The target was a PIN domain-containing protein from Bacteroidota.

Target sequence: MKYFIDTNLILDFLSGREPFAENANAIFNFAYNNQITLFASSQSILTSHYILKKAFPEDKVRKSLSDILDLIEVVSVTKSILQKALKSKHKDYEDAVQIFCAHHIENLEGIITRDLKDFSTSEIPVFAPDEALNLIQKKYL

Starting minibinder sequence: DEELRRRVEAELREALDAVERRYAERPFYSARTELSYDPEEGRLRVILERVEPDEDSDDEGATERKVFVYQFDPGNRLFFLNLLRVLRALARR

Computed backbone of the complex, before any changes:
């Protein structure tokens, strides 16, 4: 099973912010065990670094993001993706970029995000983290 | 290494027990936990099953069941420390 994740899921996992961290931790654990494949845009890594460096030392932020890169596949944000997002009907530009990154993934089950409203215009299925976990656990439990 | 595994298991067992105790203190809450080790794969397995009041239901007596499963080798500090943090937060909630 393949899922695309937004930046917030990475931040929830790395920051440990409750109530969100428990779902994020469980999802990343399925990826660690090779039971699912997680994808994120290259932008999500840069954004995560920018946010995390405000609260944590650079060496710890880089270690954490290196660990993330061992757990996920990365989709490069290309000129074509940026152009499609600018012309799209999606309300939020960064979310549009994420959605068009996800379009490049064959046999994608969906996008995992807490921001269901911001992804409401996605043609790709969108799941809340607890919803995605229920689907994953049904298959592997 | 066996010493590392036993220490990780002991810390996890203690944190899981604390969640069970905290949940047992409150009406409409319950928690059941399992901790095991698979020597062939070299992975710990943690099952955390919880029942909590369903805040989104119109029925005031409604509950929601959540099941979380974690599997990782005892030497993986990322998942070990993250899981401990989650369990300790649940035991204080």

Every structure and outcome here was predicted by computation, and none was measured in an experiment.

## Trial 1: Tyr70Arg

Tyr70Arg left the binder's predicted hold on the target far looser than that of the starting design, which remained the reference, meaning the best design so far. Tyr70, on the binder's third strand, had rested against target Asn25, Ala26 and Asn29 and hydrogen-bonded to the backbone of target Glu22. With arginine, the binder could not be placed reliably. A flexible, charged side chain was probably a poor substitute for a flat ring against this uncharged patch of helix.

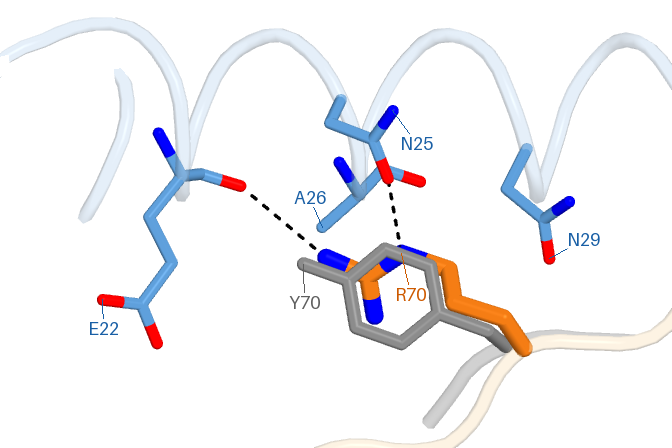
Tyr70Arg, with the old side chain in gray, the new one in orange, and target Glu22, Asn25, Ala26 and Asn29 in blue. Throughout, dashed lines are the polar contacts of just the one model drawn; the text follows the consensus of the predictions, so the two can differ.

## Trial 2: Phe72Gln

The Phe72Gln variant was predicted to be a much worse binder than the reference and was dropped. Phe72, further along the third strand, had lain against target Tyr32, and the variant had no dependable binding position. Polar glutamine may have failed to replace the ring, either beside the tyrosine or in supporting the binder's own fold.

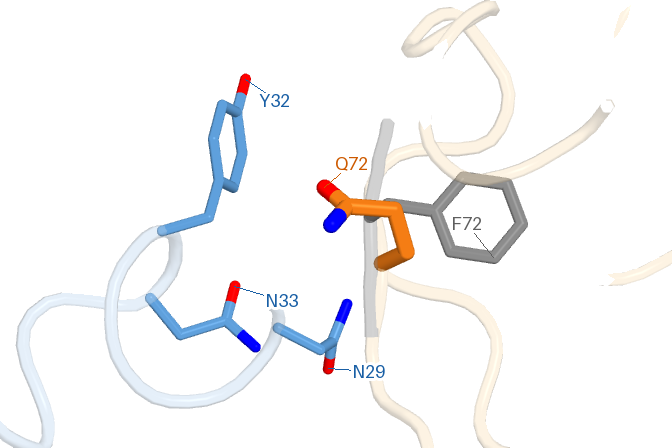
Phe72Gln beside target Asn29, Tyr32 and Asn33.

## Trial 3: Arg43Met and Arg50Lys

Tighter binding was computed for Arg43Met with Arg50Lys, and this variant became the reference. Both positions lay on the binder's second strand. Arg43 had leaned on target Tyr32 and hydrogen-bonded to target Asn33, whereas methionine only grazed Asn33. Lys50 preserved the positive charge and the salt bridge to target Glu22, and binder Val86 gained a contact with target Ala21. These contacts did not clearly explain the gain, and neither mutation was tested alone.

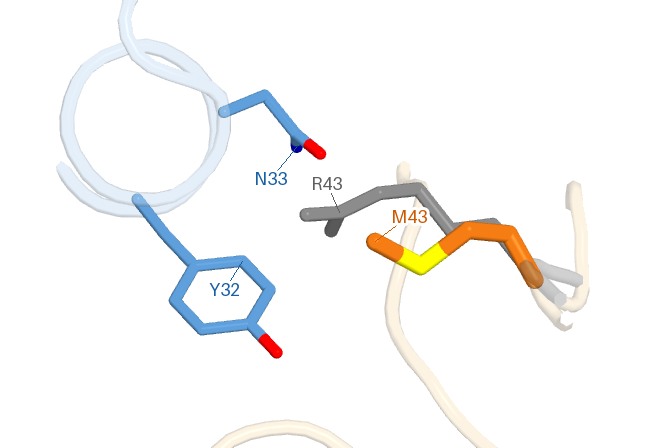
Arg43Met beside target Tyr32 and Asn33.

## Trial 4: Ala89Tyr

Ala89Tyr tightened the modelled hold on the target relative to the reference and was carried forward. On the binder's second helix, both alanine and tyrosine met Glu18 in a target loop, while the contact between binder Val86 and target Ala21 disappeared. Tyrosine found no new partner, so its advantage may have come from covering more of the glutamate than a methyl group could.

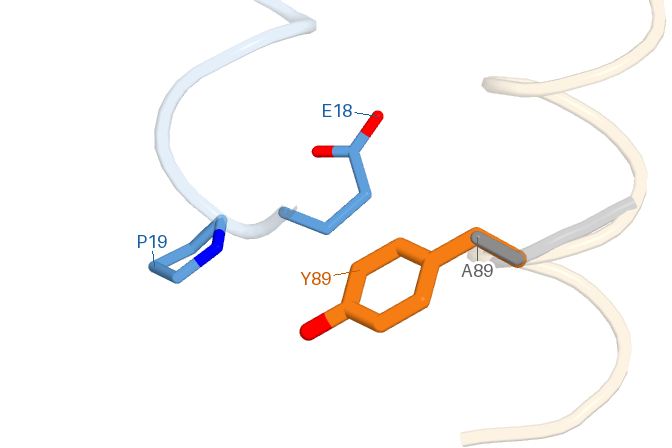
Ala89Tyr with target Glu18 and Pro19.

## Trial 5: Phe79Tyr

Against this target, the Phe79Tyr variant was a far poorer predicted binder than the reference, which stayed in place. Phe79, on the second helix, had nestled among target Phe13, Phe28, Asn29, Tyr32 and Leu71. Adding a hydroxyl was enough to leave the complex without a trustworthy arrangement. This largely hydrophobic pocket probably lacked either the room for that group or a hydrogen-bond partner to offset the cost of burying it.

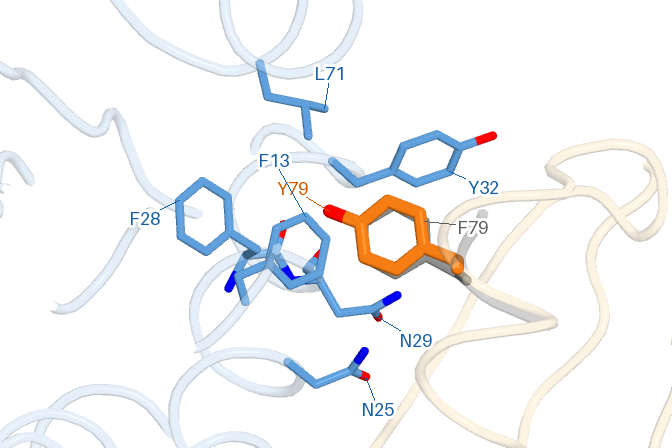
Phe79Tyr among target Phe13, Asn25, Phe28, Asn29, Tyr32 and Leu71.

## Trial 6: Val69Glu, Leu78Val, Phe79Tyr and Tyr89Met

For Val69Glu, Leu78Val, Phe79Tyr and Tyr89Met together, computed binding was much weaker than for the reference, and none was kept. Val69, on the third strand, had touched target Leu141. On the second helix, Leu78 had met target Phe13 and Asp67, Phe79 had filled its pocket, and Tyr89 had met target Glu18. The variant's placement was too uncertain to give new contacts. Phe79Tyr had been very damaging alone and could have accounted for the loss, so the trial said little about the other mutations.

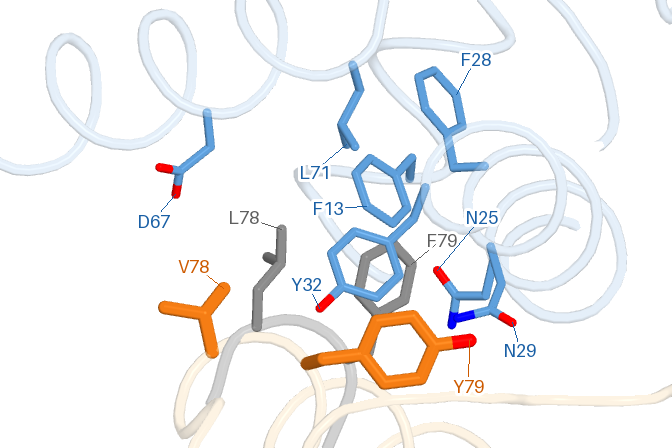
Phe79Tyr and Leu78Val laid onto the reference's pose, near target Phe13, Phe28, Tyr32, Asp67 and Leu71.

## Trial 7: Asp73Pro

Asp73Pro left the predicted hold about as it was, and the reference did not change. In the loop after the binder's third strand, Asp73 had hydrogen-bonded to target Tyr32, and proline rested against that tyrosine instead. Binder Tyr70 also lost its hydrogen bond to the backbone of target Glu22. Either the new nonpolar contact compensated, or those bonds had contributed little.

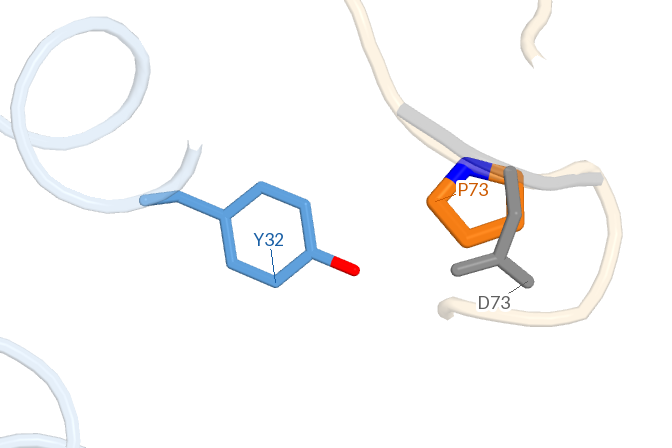
Asp73Pro next to target Tyr32.

## Trial 8: Lys50Arg, Lys66Leu, Leu78Pro and Tyr89Met

The variant combining Lys50Arg, Lys66Leu, Leu78Pro and Tyr89Met was modelled as a much worse binder than the reference and was set aside. Lys50 had paired with target Glu22, and Lys66, on the third strand, had only brushed target Asp130. Leu78 had contacted target Phe13 and Asp67, and Tyr89 target Glu18. No reliable complex emerged for comparison.

Leu78Pro was a plausible cause, since proline restricts the backbone and could have distorted the helix right beside binder Phe79. The trial did not isolate it, however.

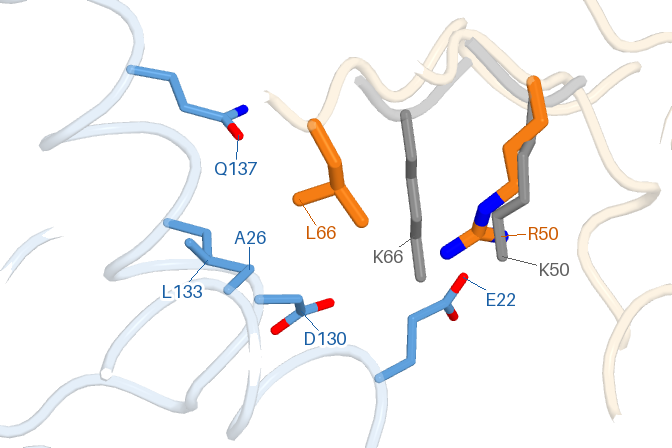
Lys66Leu and Lys50Arg laid onto the reference's pose, with target Glu22, Ala26, Asp130, Leu133 and Gln137.

## Trial 9: Phe79Ile

Far weaker binding was computed for Phe79Ile, so the reference kept its phenylalanine. That ring had reached target Phe13, Phe28, Asn29, Tyr32 and Leu71, whereas the isoleucine variant could not be positioned with confidence. Isoleucine is hydrophobic but shorter, and it branches close to the backbone. Taken with Phe79Tyr, the result suggested that the pocket required a particular shape as well as a nonpolar occupant.

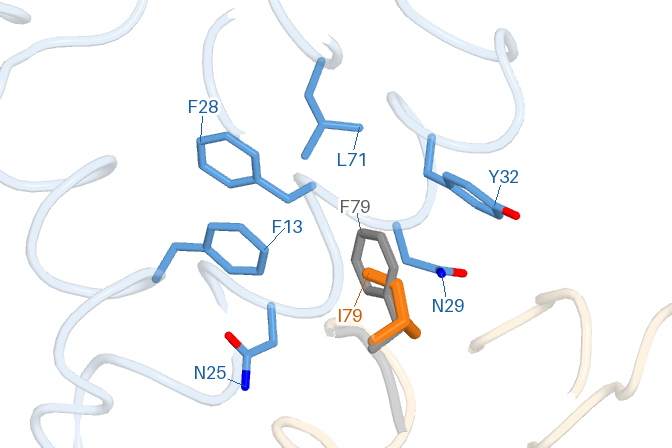
Phe79Ile among target Phe13, Asn25, Phe28, Asn29, Tyr32 and Leu71.

## Trial 10: Lys50Arg, Tyr70Phe, Asp73Pro and Leu81Ser

Together, Lys50Arg, Tyr70Phe, Asp73Pro and Leu81Ser made the predicted hold tighter, and all passed into the new reference. Arg50 maintained the salt bridge to target Glu22. Phe70 lacked the hydroxyl that had bonded to that residue's backbone but still lay against target Asn25, Ala26 and Asn29, suggesting that the ring was the useful part. Pro73 again traded a hydrogen bond for packing with target Tyr32. Position 81, on the second helix, had no lasting target contact before or after.

Elsewhere, binder Asn82 gained packing and a hydrogen bond with target Asn25, while binder Phe68 gained target Ala26 and lost Asn23 and Leu133. No single mutation could be credited, and Asp73Pro alone had made little difference.

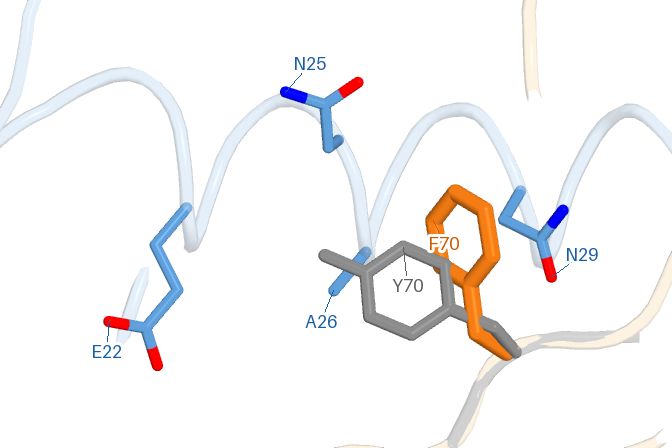
Tyr70Phe with target Glu22, Asn25, Ala26 and Asn29.

## Trial 11: Arg77Gln

The Arg77Gln variant was predicted to be about as good a binder as the reference and was not adopted. Neither side chain at this second-helix position engaged the target consistently, which probably explained why removing the charge mattered so little.

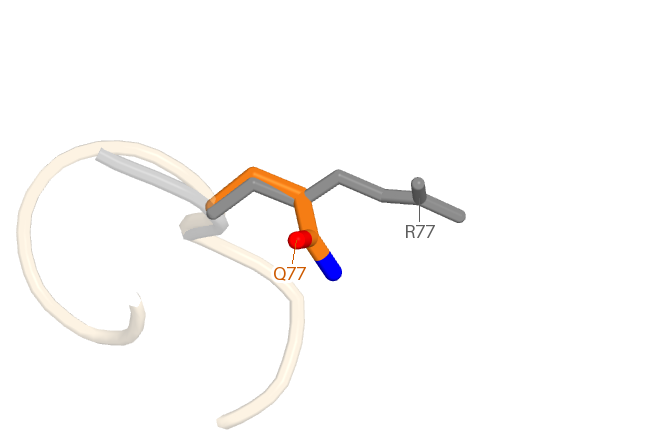
Arg77Gln, with no target residue near enough to be drawn.

## Trial 12: Arg45Gln

For Arg45Gln, computed binding fell far below that of the reference, and arginine was retained. Arg45, on the second strand, had made only glancing contact with target Tyr140, and glutamine made no steady contact. Binder Gln71 lost its side-chain hydrogen bond to target Asn33, while binder Phe68 regained target Leu133. The direct contact seemed too slight to explain so large a loss, which may instead have reflected a shift in how the binder's sheet sat.

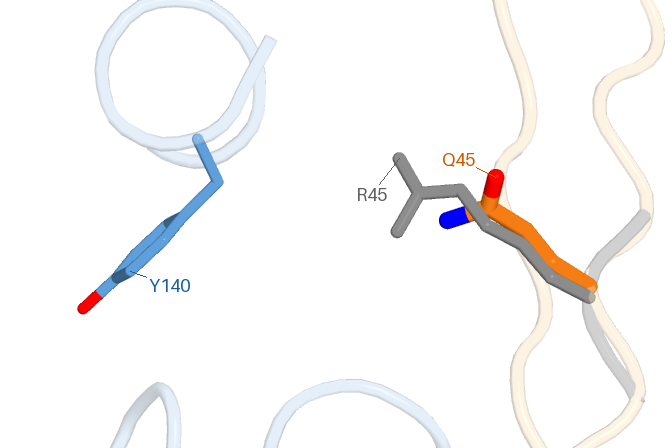
Arg45Gln near target Tyr140.

## Trial 13: Gln71Leu

Gln71Leu left the modelled hold much looser than the reference's and was discarded. From the third strand, Gln71 had made backbone hydrogen bonds to target Asn29 and Asn33, while its side chain both touched and hydrogen-bonded to Asn33. Leucine preserved the backbone bonds and the packing but had no amide for the side-chain bond, making that bond the likeliest source of the difference. Binder Phe68 again picked up target Leu133.

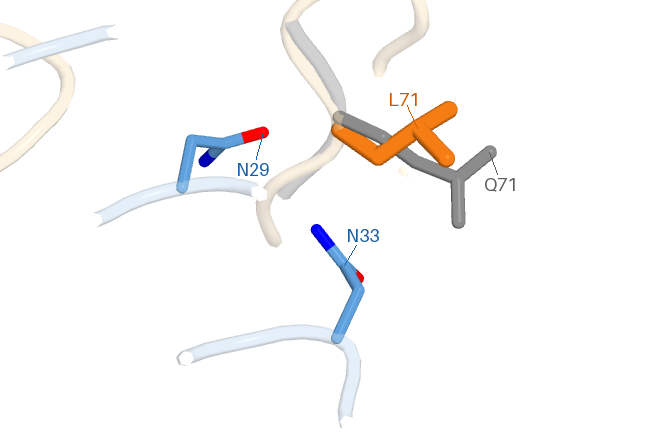
Gln71Leu beside target Asn29 and Asn33.

## Trial 14: Asn76Pro and Phe79Leu

With Asn76Pro and Phe79Leu, the design was a far worse predicted binder than the reference, and neither mutation was kept. Asn76, in the loop before the second helix, had hydrogen-bonded to target Tyr32, which also lined the pocket around binder Phe79. The variant had no convincing placement on the target. Proline lacks asparagine's polar side chain, and leucine probably fitted the pocket poorly, in line with the earlier replacements of Phe79. Their effects could not be separated.

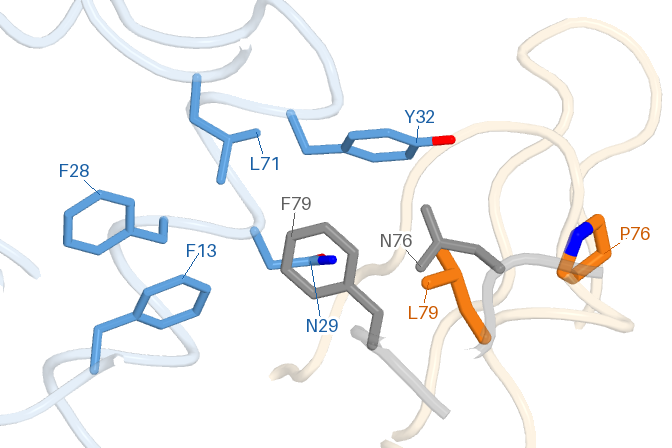
Phe79Leu and Asn76Pro laid onto the reference's pose, with target Phe13, Phe28, Asn29, Tyr32 and Leu71.

## Trial 15: Phe28Lys

Tighter binding was computed for Phe28Lys in the binder, and this variant became the reference. This loop position, distinct from the target's own Phe28, had no persistent contact with the target as either residue. Lysine generally suits a solvent-facing loop better than phenylalanine does, but the contacts did not explain the improvement.

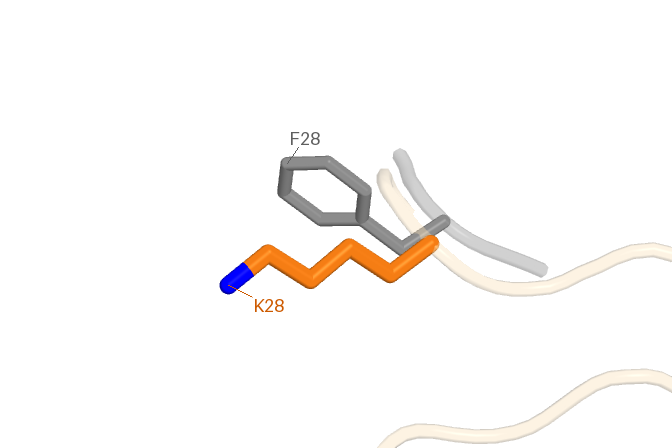
Binder mutation Phe28Lys, with no target residue close enough to appear.

## Trial 16: Phe72Ile and Asn82Ile

Phe72Ile with Asn82Ile greatly loosened the predicted hold, and the reference stood. Phe72 had lightly touched target Asn29 and Tyr32, while isoleucine skimmed only Asn29. On the second helix, Ile82 stayed against target Asn25 and reached target Phe13, but lost the hydrogen bond to Asn25.

Binder Phe68 gained target Leu133 and binder Leu78 gained target Phe13, whereas binder Gln71 lost its side-chain bond and packing with target Asn33. The added nonpolar contacts apparently did not make up for the polar ones, although neither mutation could be blamed alone.

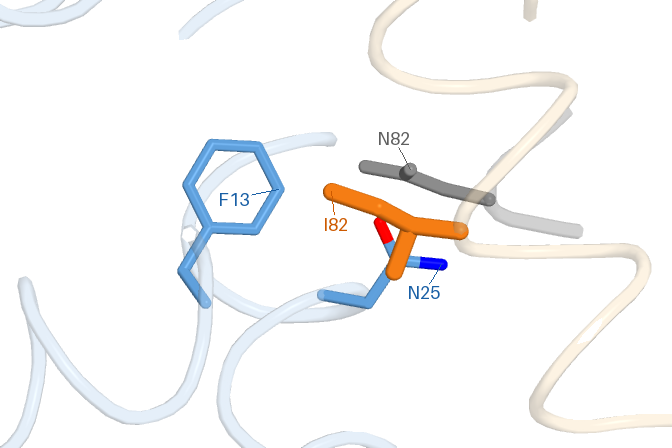
Asn82Ile with target Phe13 and Asn25.

## The final design

The best design overall came from trial 15 and was predicted to bind far better than the start, with a confidently modelled interface. It carried Phe28Lys, Arg43Met, Tyr70Phe, Asp73Pro, Leu81Ser and Ala89Tyr, with position 50 back at its original arginine.

Final sequence: DEELRRRVEAELREALDAVERRYAERPKYSARTELSYDPEEGMLRVILERVEPDEDSDDEGATERKVFVFQFPPGNRLFFSNLLRVLRYLARR

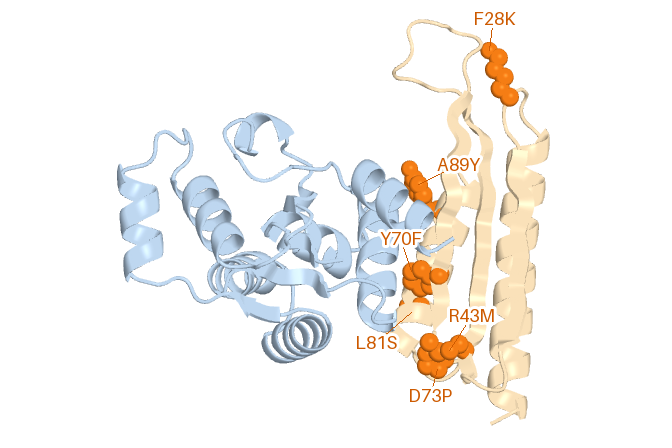
The final complex, with the target in pale blue, the binder in pale orange, and side chains that differ from the start as orange spheres.

## What the predictions favored

The predictions favored a binder whose third strand and second helix lay against the target helix spanning Glu22 to Asn33. The clearest preference was for phenylalanine at binder position 79, in the pocket lined by target Phe13, Phe28, Asn29, Tyr32 and Leu71. Tyrosine and isoleucine each caused a large predicted loss there. Position 70 favored an aromatic ring over arginine, with the hydroxyl dispensable, and position 72 favored phenylalanine over glutamine.

Around these rings, the favored side chains were polar: Gln71 for target Asn33 and, on less direct evidence, Asn82 for target Asn25 and Asn76 for target Tyr32. Every reference also had arginine or lysine at position 50 opposite target Glu22. Tyrosine did better than alanine at position 89 beside target Glu18, and position 73 accepted aspartate or proline. Binder Arg45 and Lys28 were favored despite little or no target contact.

The predictions argued against replacing Phe79, even conservatively, and against exchanging hydrogen-bonding amides for hydrophobic side chains. They also warned against disturbing the side-chain bond from binder Gln71 to target Asn33, since every variant seen to lose it was predicted to bind far more weakly.